# Side-chain replacements in a minibinder against a Chitinophaga KTSC domain protein

The starting design is a 93-residue minibinder that rests mainly by its second helix on its target, a KTSC domain-containing protein from Chitinophaga.

Starting design: SIERLFLRLFKEAEDEDDLQDIFMYMDMEIPARPDWGRKVMKAMEKEGVVEKMSEIKEKARKGEISYEEAKRQIAKILKKFFLKYLEEKLAAQ

Target, possibly one domain of the protein: MPSSVIRTYHYDALHAVLRIVFVSGAVYDYEAVPESLYEEMKKTKSKGIFFNQYIKDRFKFSRRHDPHDHA

Folding the sequences together gives this model.
Amino acid sequence: MPSSVIRTYHYDALHAVLRIVFVSGAVYDYEAVPESLYEEMKKTKSKGIFFNQYIKDRFKFSRRHDPHDHA
Amino acid sequence: SIERLFLRLFKEAEDEDDLQDIFMYMDMEIPARPDWGRKVMKAMEKEGVVEKMSEIKEKARKGEISYEEAKRQIAKILKKFFLKYLEEKLAAQ
Repeated sequence: MPSSVIRTYHYDALHAVLRIVFVSGAVYDYEAVPESLYEEMKKTKSKGIFFNQYIKDRFKFSRRHDPHDHA
Repeated sequence: SIERLFLRLFKEAEDEDDLQDIFMYMDMEIPARPDWGRKVMKAMEKEGVVEKMSEIKEKARKGEISYEEAKRQIAKILKKFFLKYLEEKLAAQ
């Protein structure tokens, strides 16, 4: 729940893709994320801390949306 | 602008967990925005921030301070640096 920078997240179980949407509008798709890891993320209170520890540097990703200069 | 976004985030941060989230996201955007990222890193070096962080990390490695205390000290230095840096960049626009 609490994260000052993660707006929302979505998981595609069919393709094992975890999509992270930041408050900027930036979208990052993380590949090959096990569903069990996504389920752990849902349970934790500190989503940003979990993401930093277990996702950010451990899975290949694509940055899908370049935030515009409009904050 | 990316500067306006981060300034807002730092000003709205309520605790260290908020700051760590901001630092984590900034660390992702620095390589994604290479011209901006290079300017940020150069400014940090010029202001002695990189050297101060290295000193604190070494103290923690030697056991002179805890990992948690090093994290708190680094967060304080980075918040102070970025508040100043971002306000200056926006004022020059």

Along helix 2, binder M24, Y25 and M28 cover a largely hydrophobic patch that includes target V5, F22, Y28 and F51. Binder D27 and E29 form salt bridges with target K56 and R63, respectively, while L5 and L9 of helix 1 lie against target S24 and V23.

All structures and binding effects here are computed, not measured. Each design is made from the best so far, the incumbent, and every replacement is in the binder.

## E14K/D18A

Loop residue E14 has no lasting target contact, while D18 in helix 2 rests on target S4 and hydrogen-bonds to it through its backbone. Swapping in E14K/D18A is predicted to make a much stronger binder, which becomes the incumbent. A18 only grazes target S4, K14 stays free, and binder R33 gains contact with target P67. These contacts do not explain so large a gain.

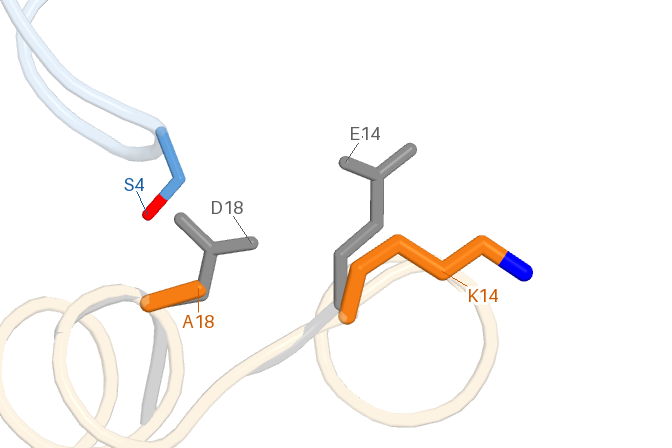
D18A and E14K are shown with target S4, with old side chains gray, new ones orange and target residues blue. Each close-up shows one of several predicted models, with close polar atoms joined by dashes; only those that persist from model to model count as bonds in the text.

## D21N/Y25L

In helix 2, D21 touches target V5, and Y25 covers target V5, F22 and S24, hydrogen-bonding to the last. Following D21N/Y25L, the binder is expected to bind far less tightly, so the incumbent stays. The design has no reliable placement, and neither replacement can be blamed individually.

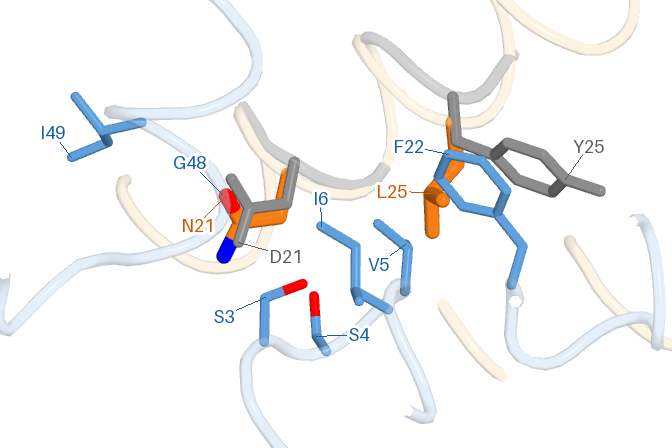
Y25L and D21N are overlaid on the incumbent's pose near target V5, F22 and G48.

## R4E/R8H/E29K

R4 and R8 in helix 1 reach target A71 and the H70 backbone, respectively. E29 hydrogen-bonds to target Y28 and pairs with target R63. R4E/R8H/E29K likely disfavors complex formation strongly, and no dependable complex emerges. Lysine may repel target R63, although the removed arginines could also matter.

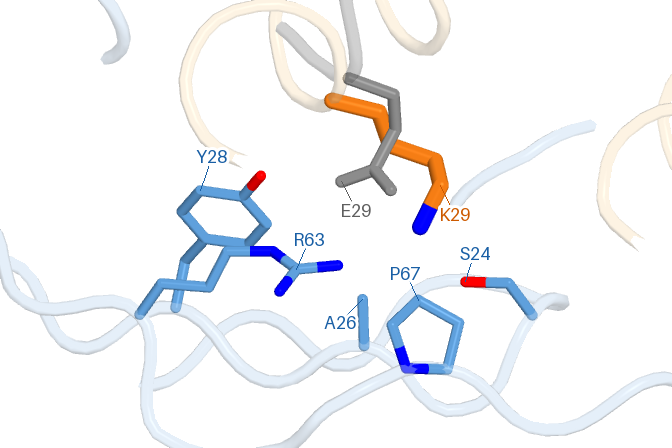
E29K is overlaid on the incumbent's pose beside target Y28 and R63.

## D17E/A18D/D21N

Early in helix 2, D17 skims target S46 and I49, A18 grazes target S4, and D21 touches target V5. Swapping in D17E/A18D/D21N gives a stronger predicted binder and a new incumbent. E17 hydrogen-bonds to target S46 and leans on I49, the restored D18 meets target S4, and N21 touches target V5 and G48. Binder R33 loses target P67. Glutamate's extra reach and a compact, neutral amide may both help.

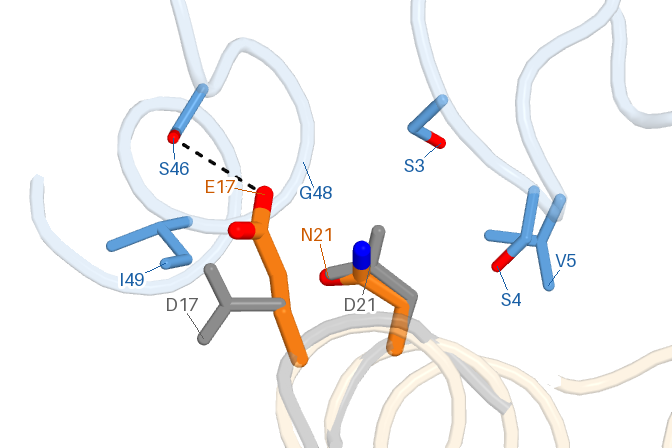
D21N and D17E appear with target V5, S46, G48 and I49.

## N21I/Y25S

N21 sits against target V5 and G48, and Y25 spans target V5, F22 and S24. Following N21I/Y25S, modelled binding is far less tight than the incumbent's. The binder's position is unresolved, but serine plausibly leaves the hydrophobic patch uncovered, and branched isoleucine may fit poorly.

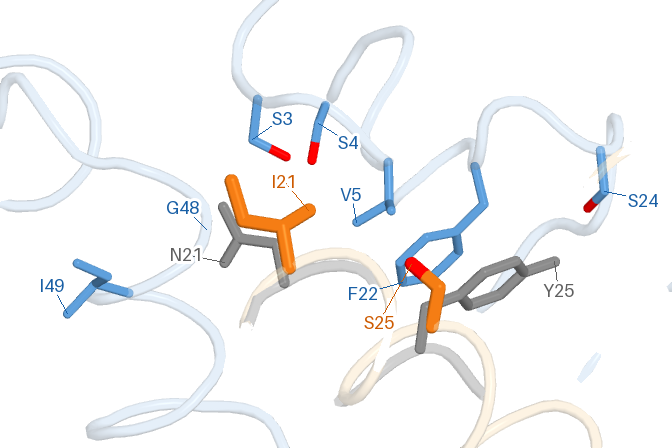
N21I and Y25S are superimposed on the incumbent's pose near target V5, F22 and G48.

## I2L/L5N/N21Q

I2 has no steady partner, L5 lies on target S24, and N21 meets target V5 and G48. I2L/L5N/N21Q is predicted to disfavor complex formation heavily. No clear binding mode remains. A polar residue at position 5 or a longer amide at 21 could be responsible.

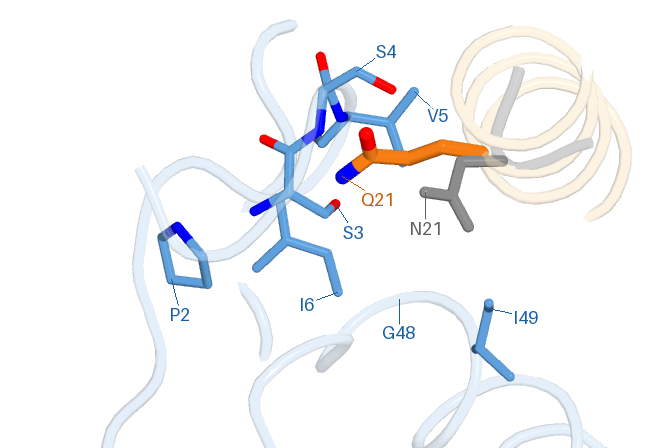
N21Q is overlaid on the incumbent's pose near target V5, G48 and I49.

## N21M/R33K

N21 contacts target V5 and G48, while loop residue R33 pairs with target D69 and lies near the like-charged target R63. Swapping in N21M/R33K is expected to leave a much weaker binder. M21 adds target I49, but binder D18 loses target S4. K33, still near target R63, pairs with target D66 and touches H68. Methionine may crowd its site despite the added contact, though its effect is not isolated.

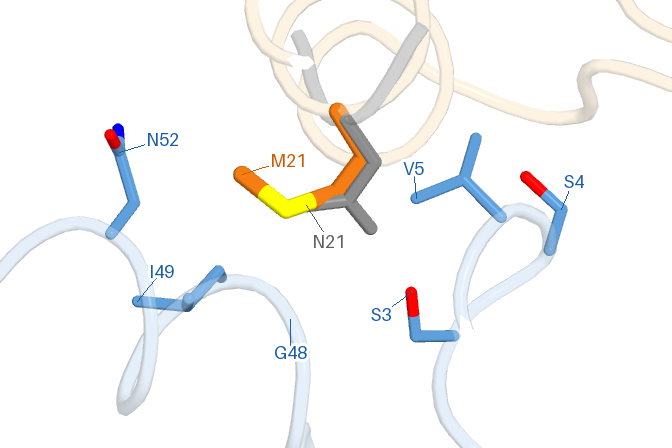
N21M is shown among target S4, V5, G48 and I49.

## I2V/Y25S/R33W

I2 makes no lasting contact, Y25 covers target V5, F22 and S24, and R33 pairs with target D69. Following I2V/Y25S/R33W, the binder is predicted to bind far less tightly, and its placement is uncertain. A second loss involving Y25S suggests that serine is too small or polar here, although both designs carry other replacements.

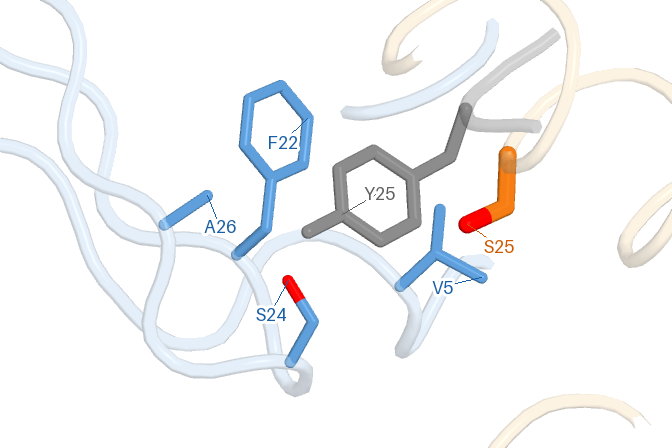
Y25S appears with target V5, F22, S24 and A26.

## M24Y/M28G

In the middle of helix 2, M24 lies against target F51, N52 and K56, and M28 against target F22, Y28, F51 and K56. M24Y/M28G likely disfavors complex formation severely. No trustworthy arrangement results. Glycine removes a side chain that molds to aromatic rings and may also loosen the helix, while rigid tyrosine may fit less readily than methionine.

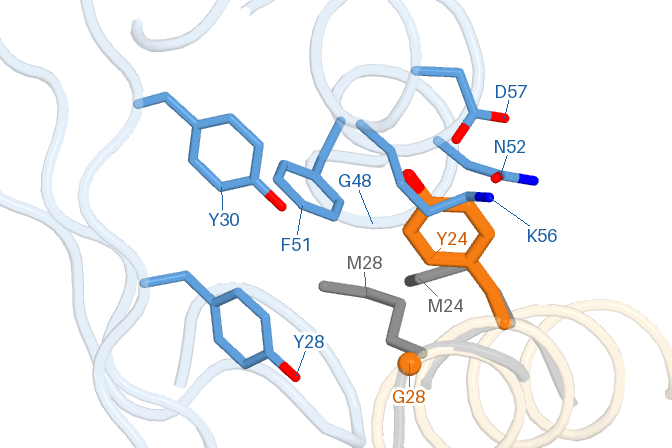
M24Y and M28G are superimposed on the incumbent's pose near target Y28, F51, N52 and K56.

## S1Y/N21Y

The terminal S1 shares a backbone hydrogen bond with target A71, and N21 touches target V5 and G48. Swapping in S1Y/N21Y yields a much weaker binder in the prediction. The new contacts cannot be assigned, but an aromatic ring may be too bulky for position 21.

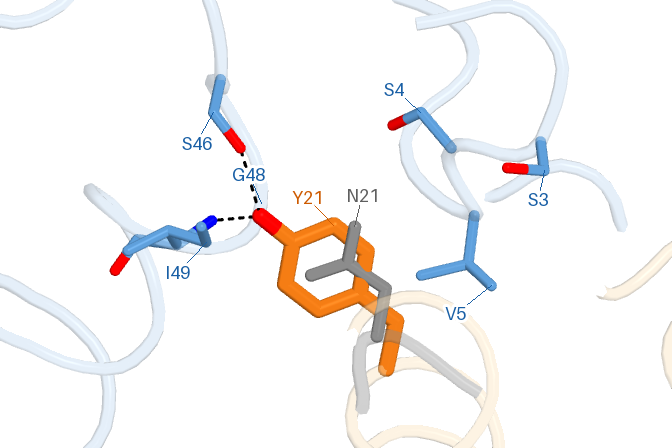
N21Y is shown with target S4, V5, G48 and I49.

## I2M/E17R

I2 has no regular partner, whereas E17 hydrogen-bonds to target S46 and rests on I49. Following I2M/E17R, computed binding is far less tight. M2 remains unengaged, and R17 keeps target I49 but loses the hydrogen bond. That loss, or the charge reversal, is the likelier cause.

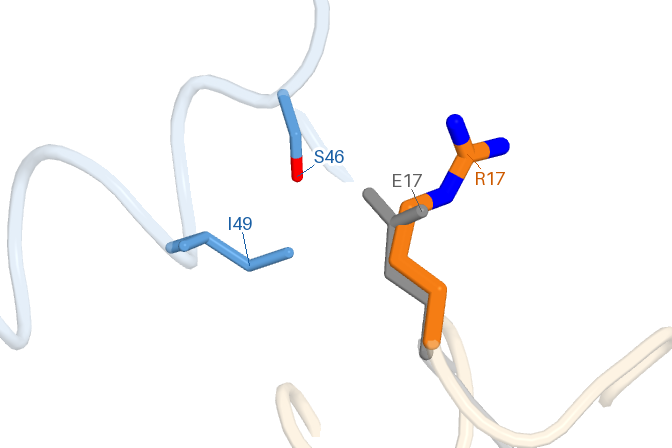
E17R appears beside target S46 and I49.

## Y25L/P31R

Y25 covers target V5, F22 and S24 and hydrogen-bonds to that serine. P31, late in helix 2, has no steady contact. Y25L/P31R likely favors complex formation, and this design becomes the incumbent. L25 keeps target V5 and F22, while R31 stays free. Binder E29 moves its hydrogen bond from target Y28 to S24, and binder D18 eases off target S4.

Leucine apparently supplies enough hydrophobic cover, and removing proline may relax the helix. N21 and L25 fared badly together in D21N/Y25L, so their value seems to depend on the surrounding sequence.

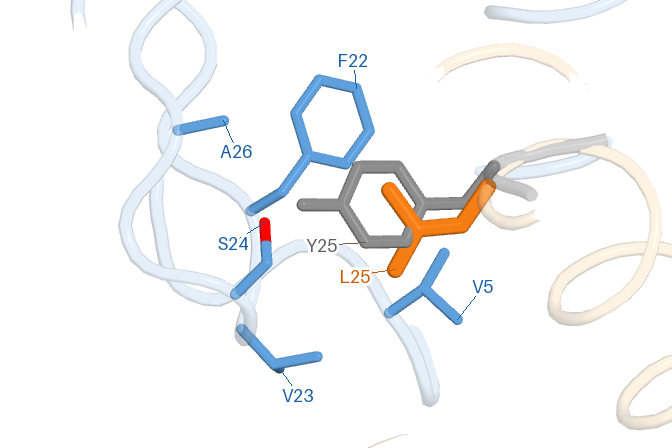
Y25L is shown with target V5, F22 and S24.

## N21D/I22R/A32P

Along helix 2, N21 meets target V5 and G48, I22 brushes target V5, and A32 rests on target R63. Swapping in N21D/I22R/A32P is predicted to leave a much weaker binder than the new incumbent. D21 and P32 keep their predecessors' contacts, and R22 hydrogen-bonds to target S4. Binder D27, M28 and E29 add interactions with target K56, Y28 and S24, respectively. These gains do not explain the loss, which may reflect proline strain or the charge at 21.

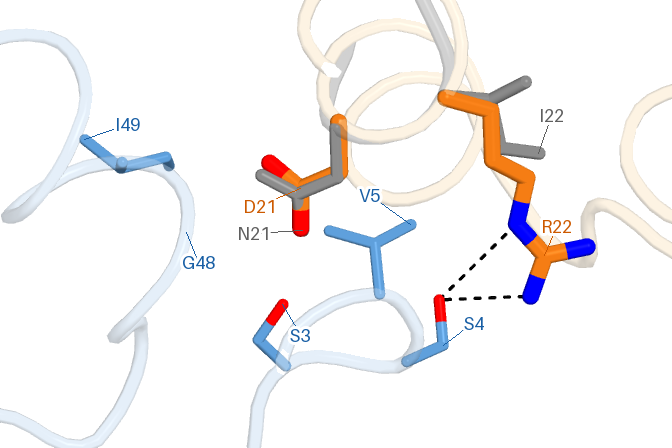
N21D and I22R appear with target S4, V5 and G48.

## L5A/I22K/L25Q

L5 lies on target V23 and S24, I22 grazes target V5, and L25 covers target V5 and F22. Following L5A/I22K/L25Q, the binder is expected to bind far less tightly. It finds no well-defined position, plausibly because all three replacements remove hydrophobic surface.

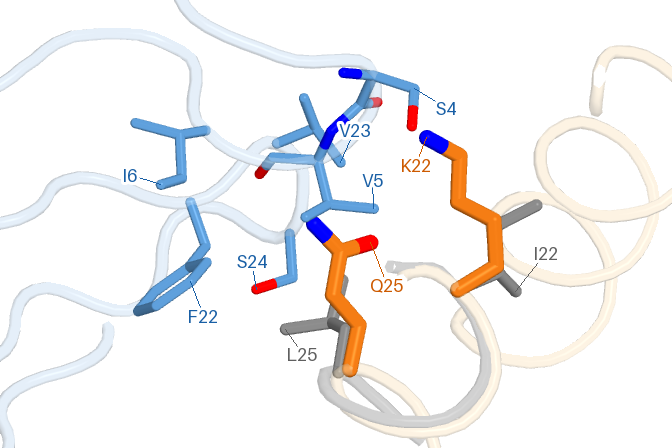
L25Q and I22K are overlaid on the incumbent's pose near target V5 and F22.

## L25M/E29K

L25 touches target V5 and F22, while E29 hydrogen-bonds to target S24 and pairs with R63. L25M/E29K likely disfavors complex formation strongly, and the geometry is unresolved. Since methionine remains hydrophobic, suspicion again falls on a positive charge facing target R63.

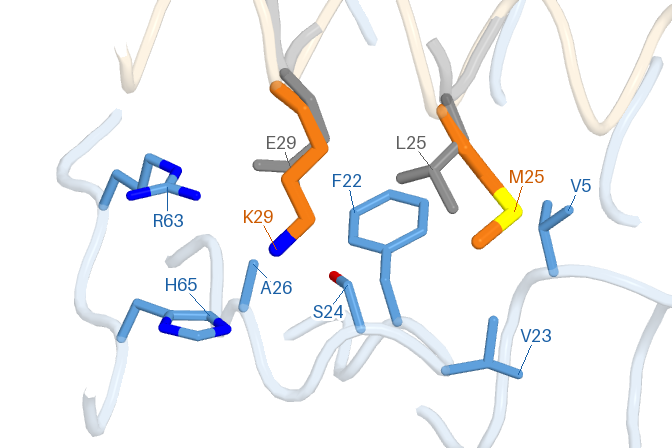
L25M and E29K are superimposed on the incumbent's pose near target F22, S24 and R63.

## L5P/D18E

L5 rests on target V23 and S24, and D18 only skims target S4. Swapping in L5P/D18E gives a much weaker modelled binder. P5 hardly reaches its partners, while E18 touches target P2 and S3 and hydrogen-bonds to the S3 backbone. Binder E29 also settles against target S24. Lost leucine packing and a distorted helix 1 may outweigh these additions.

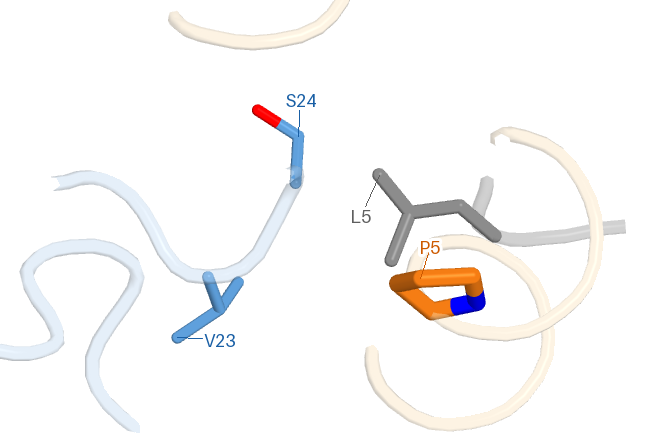
L5P is shown beside target V23 and S24.

## I2V/L5D/R33G

I2 lightly touches target S24 and H70, L5 covers target V23 and S24, and R33 lies near target R63. Following I2V/L5D/R33G, predicted binding is far less tight, and the incumbent stays. The binder shifts: V2 reaches target A26 and D69, D5 keeps only target S24, and G33 has no partner. Binder E17 loses target S46 and I49, binder N21 loses target G48, and binder R8 approaches the like-charged target R7. Putting a charge at position 5 may drive this rearrangement.

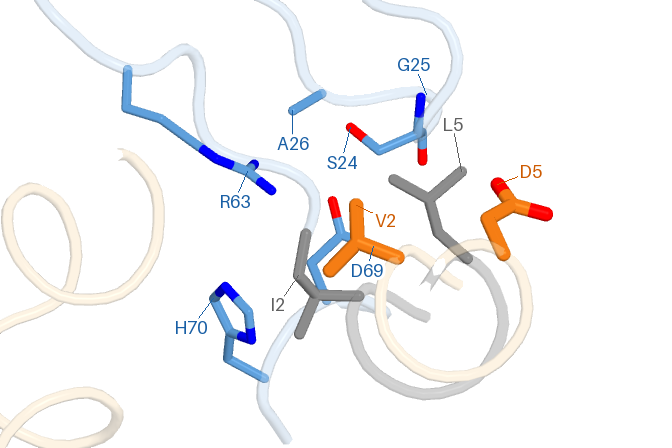
I2V and L5D appear near target S24, A26 and D69, with the old binder overlaid on the new pose.

## The final design and what the target favors

The best design is the incumbent produced by Y25L/P31R. It carries E14K/D17E/D21N/Y25L/P31R relative to the start and is predicted to bind far more strongly, through a confidently modelled interface.

Final design: SIERLFLRLFKEAKDEEDLQNIFMLMDMEIRARPDWGRKVMKAMEKEGVVEKMSEIKEKARKGEISYEEAKRQIAKILKKFFLKYLEEKLAAQ

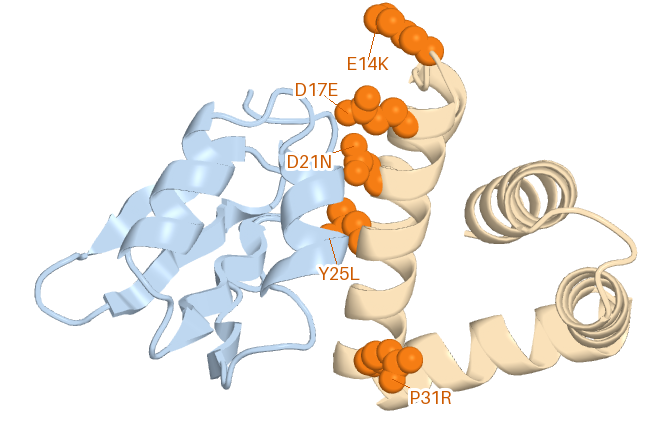
The whole final complex shows the target in pale blue and the binder in pale orange, with side chains that differ from the start as orange spheres.

The predictions favor a hydrophobic face on helix 2, with binder M24, L25 and M28 covering target V5, F22, Y28 and F51, supported by binder L5 and L9 on target V23. Position 25 accommodates tyrosine or, in a suitable background, leucine. Around this core they favor glutamate at 17 to reach target S46, compact asparagine at 21 beside target G48, and glutamate at 29 opposite target R63.

Because every design combines replacements, these individual preferences are inferences. The predictions argue against positive charge at 17 or 29, larger or more hydrophobic side chains at 21, serine or glutamine at 25, glycine at 28, and small, polar or helix-breaking residues at 5. They favor preserving the hydrophobic core and its polar anchors over simply adding contacts at the edges.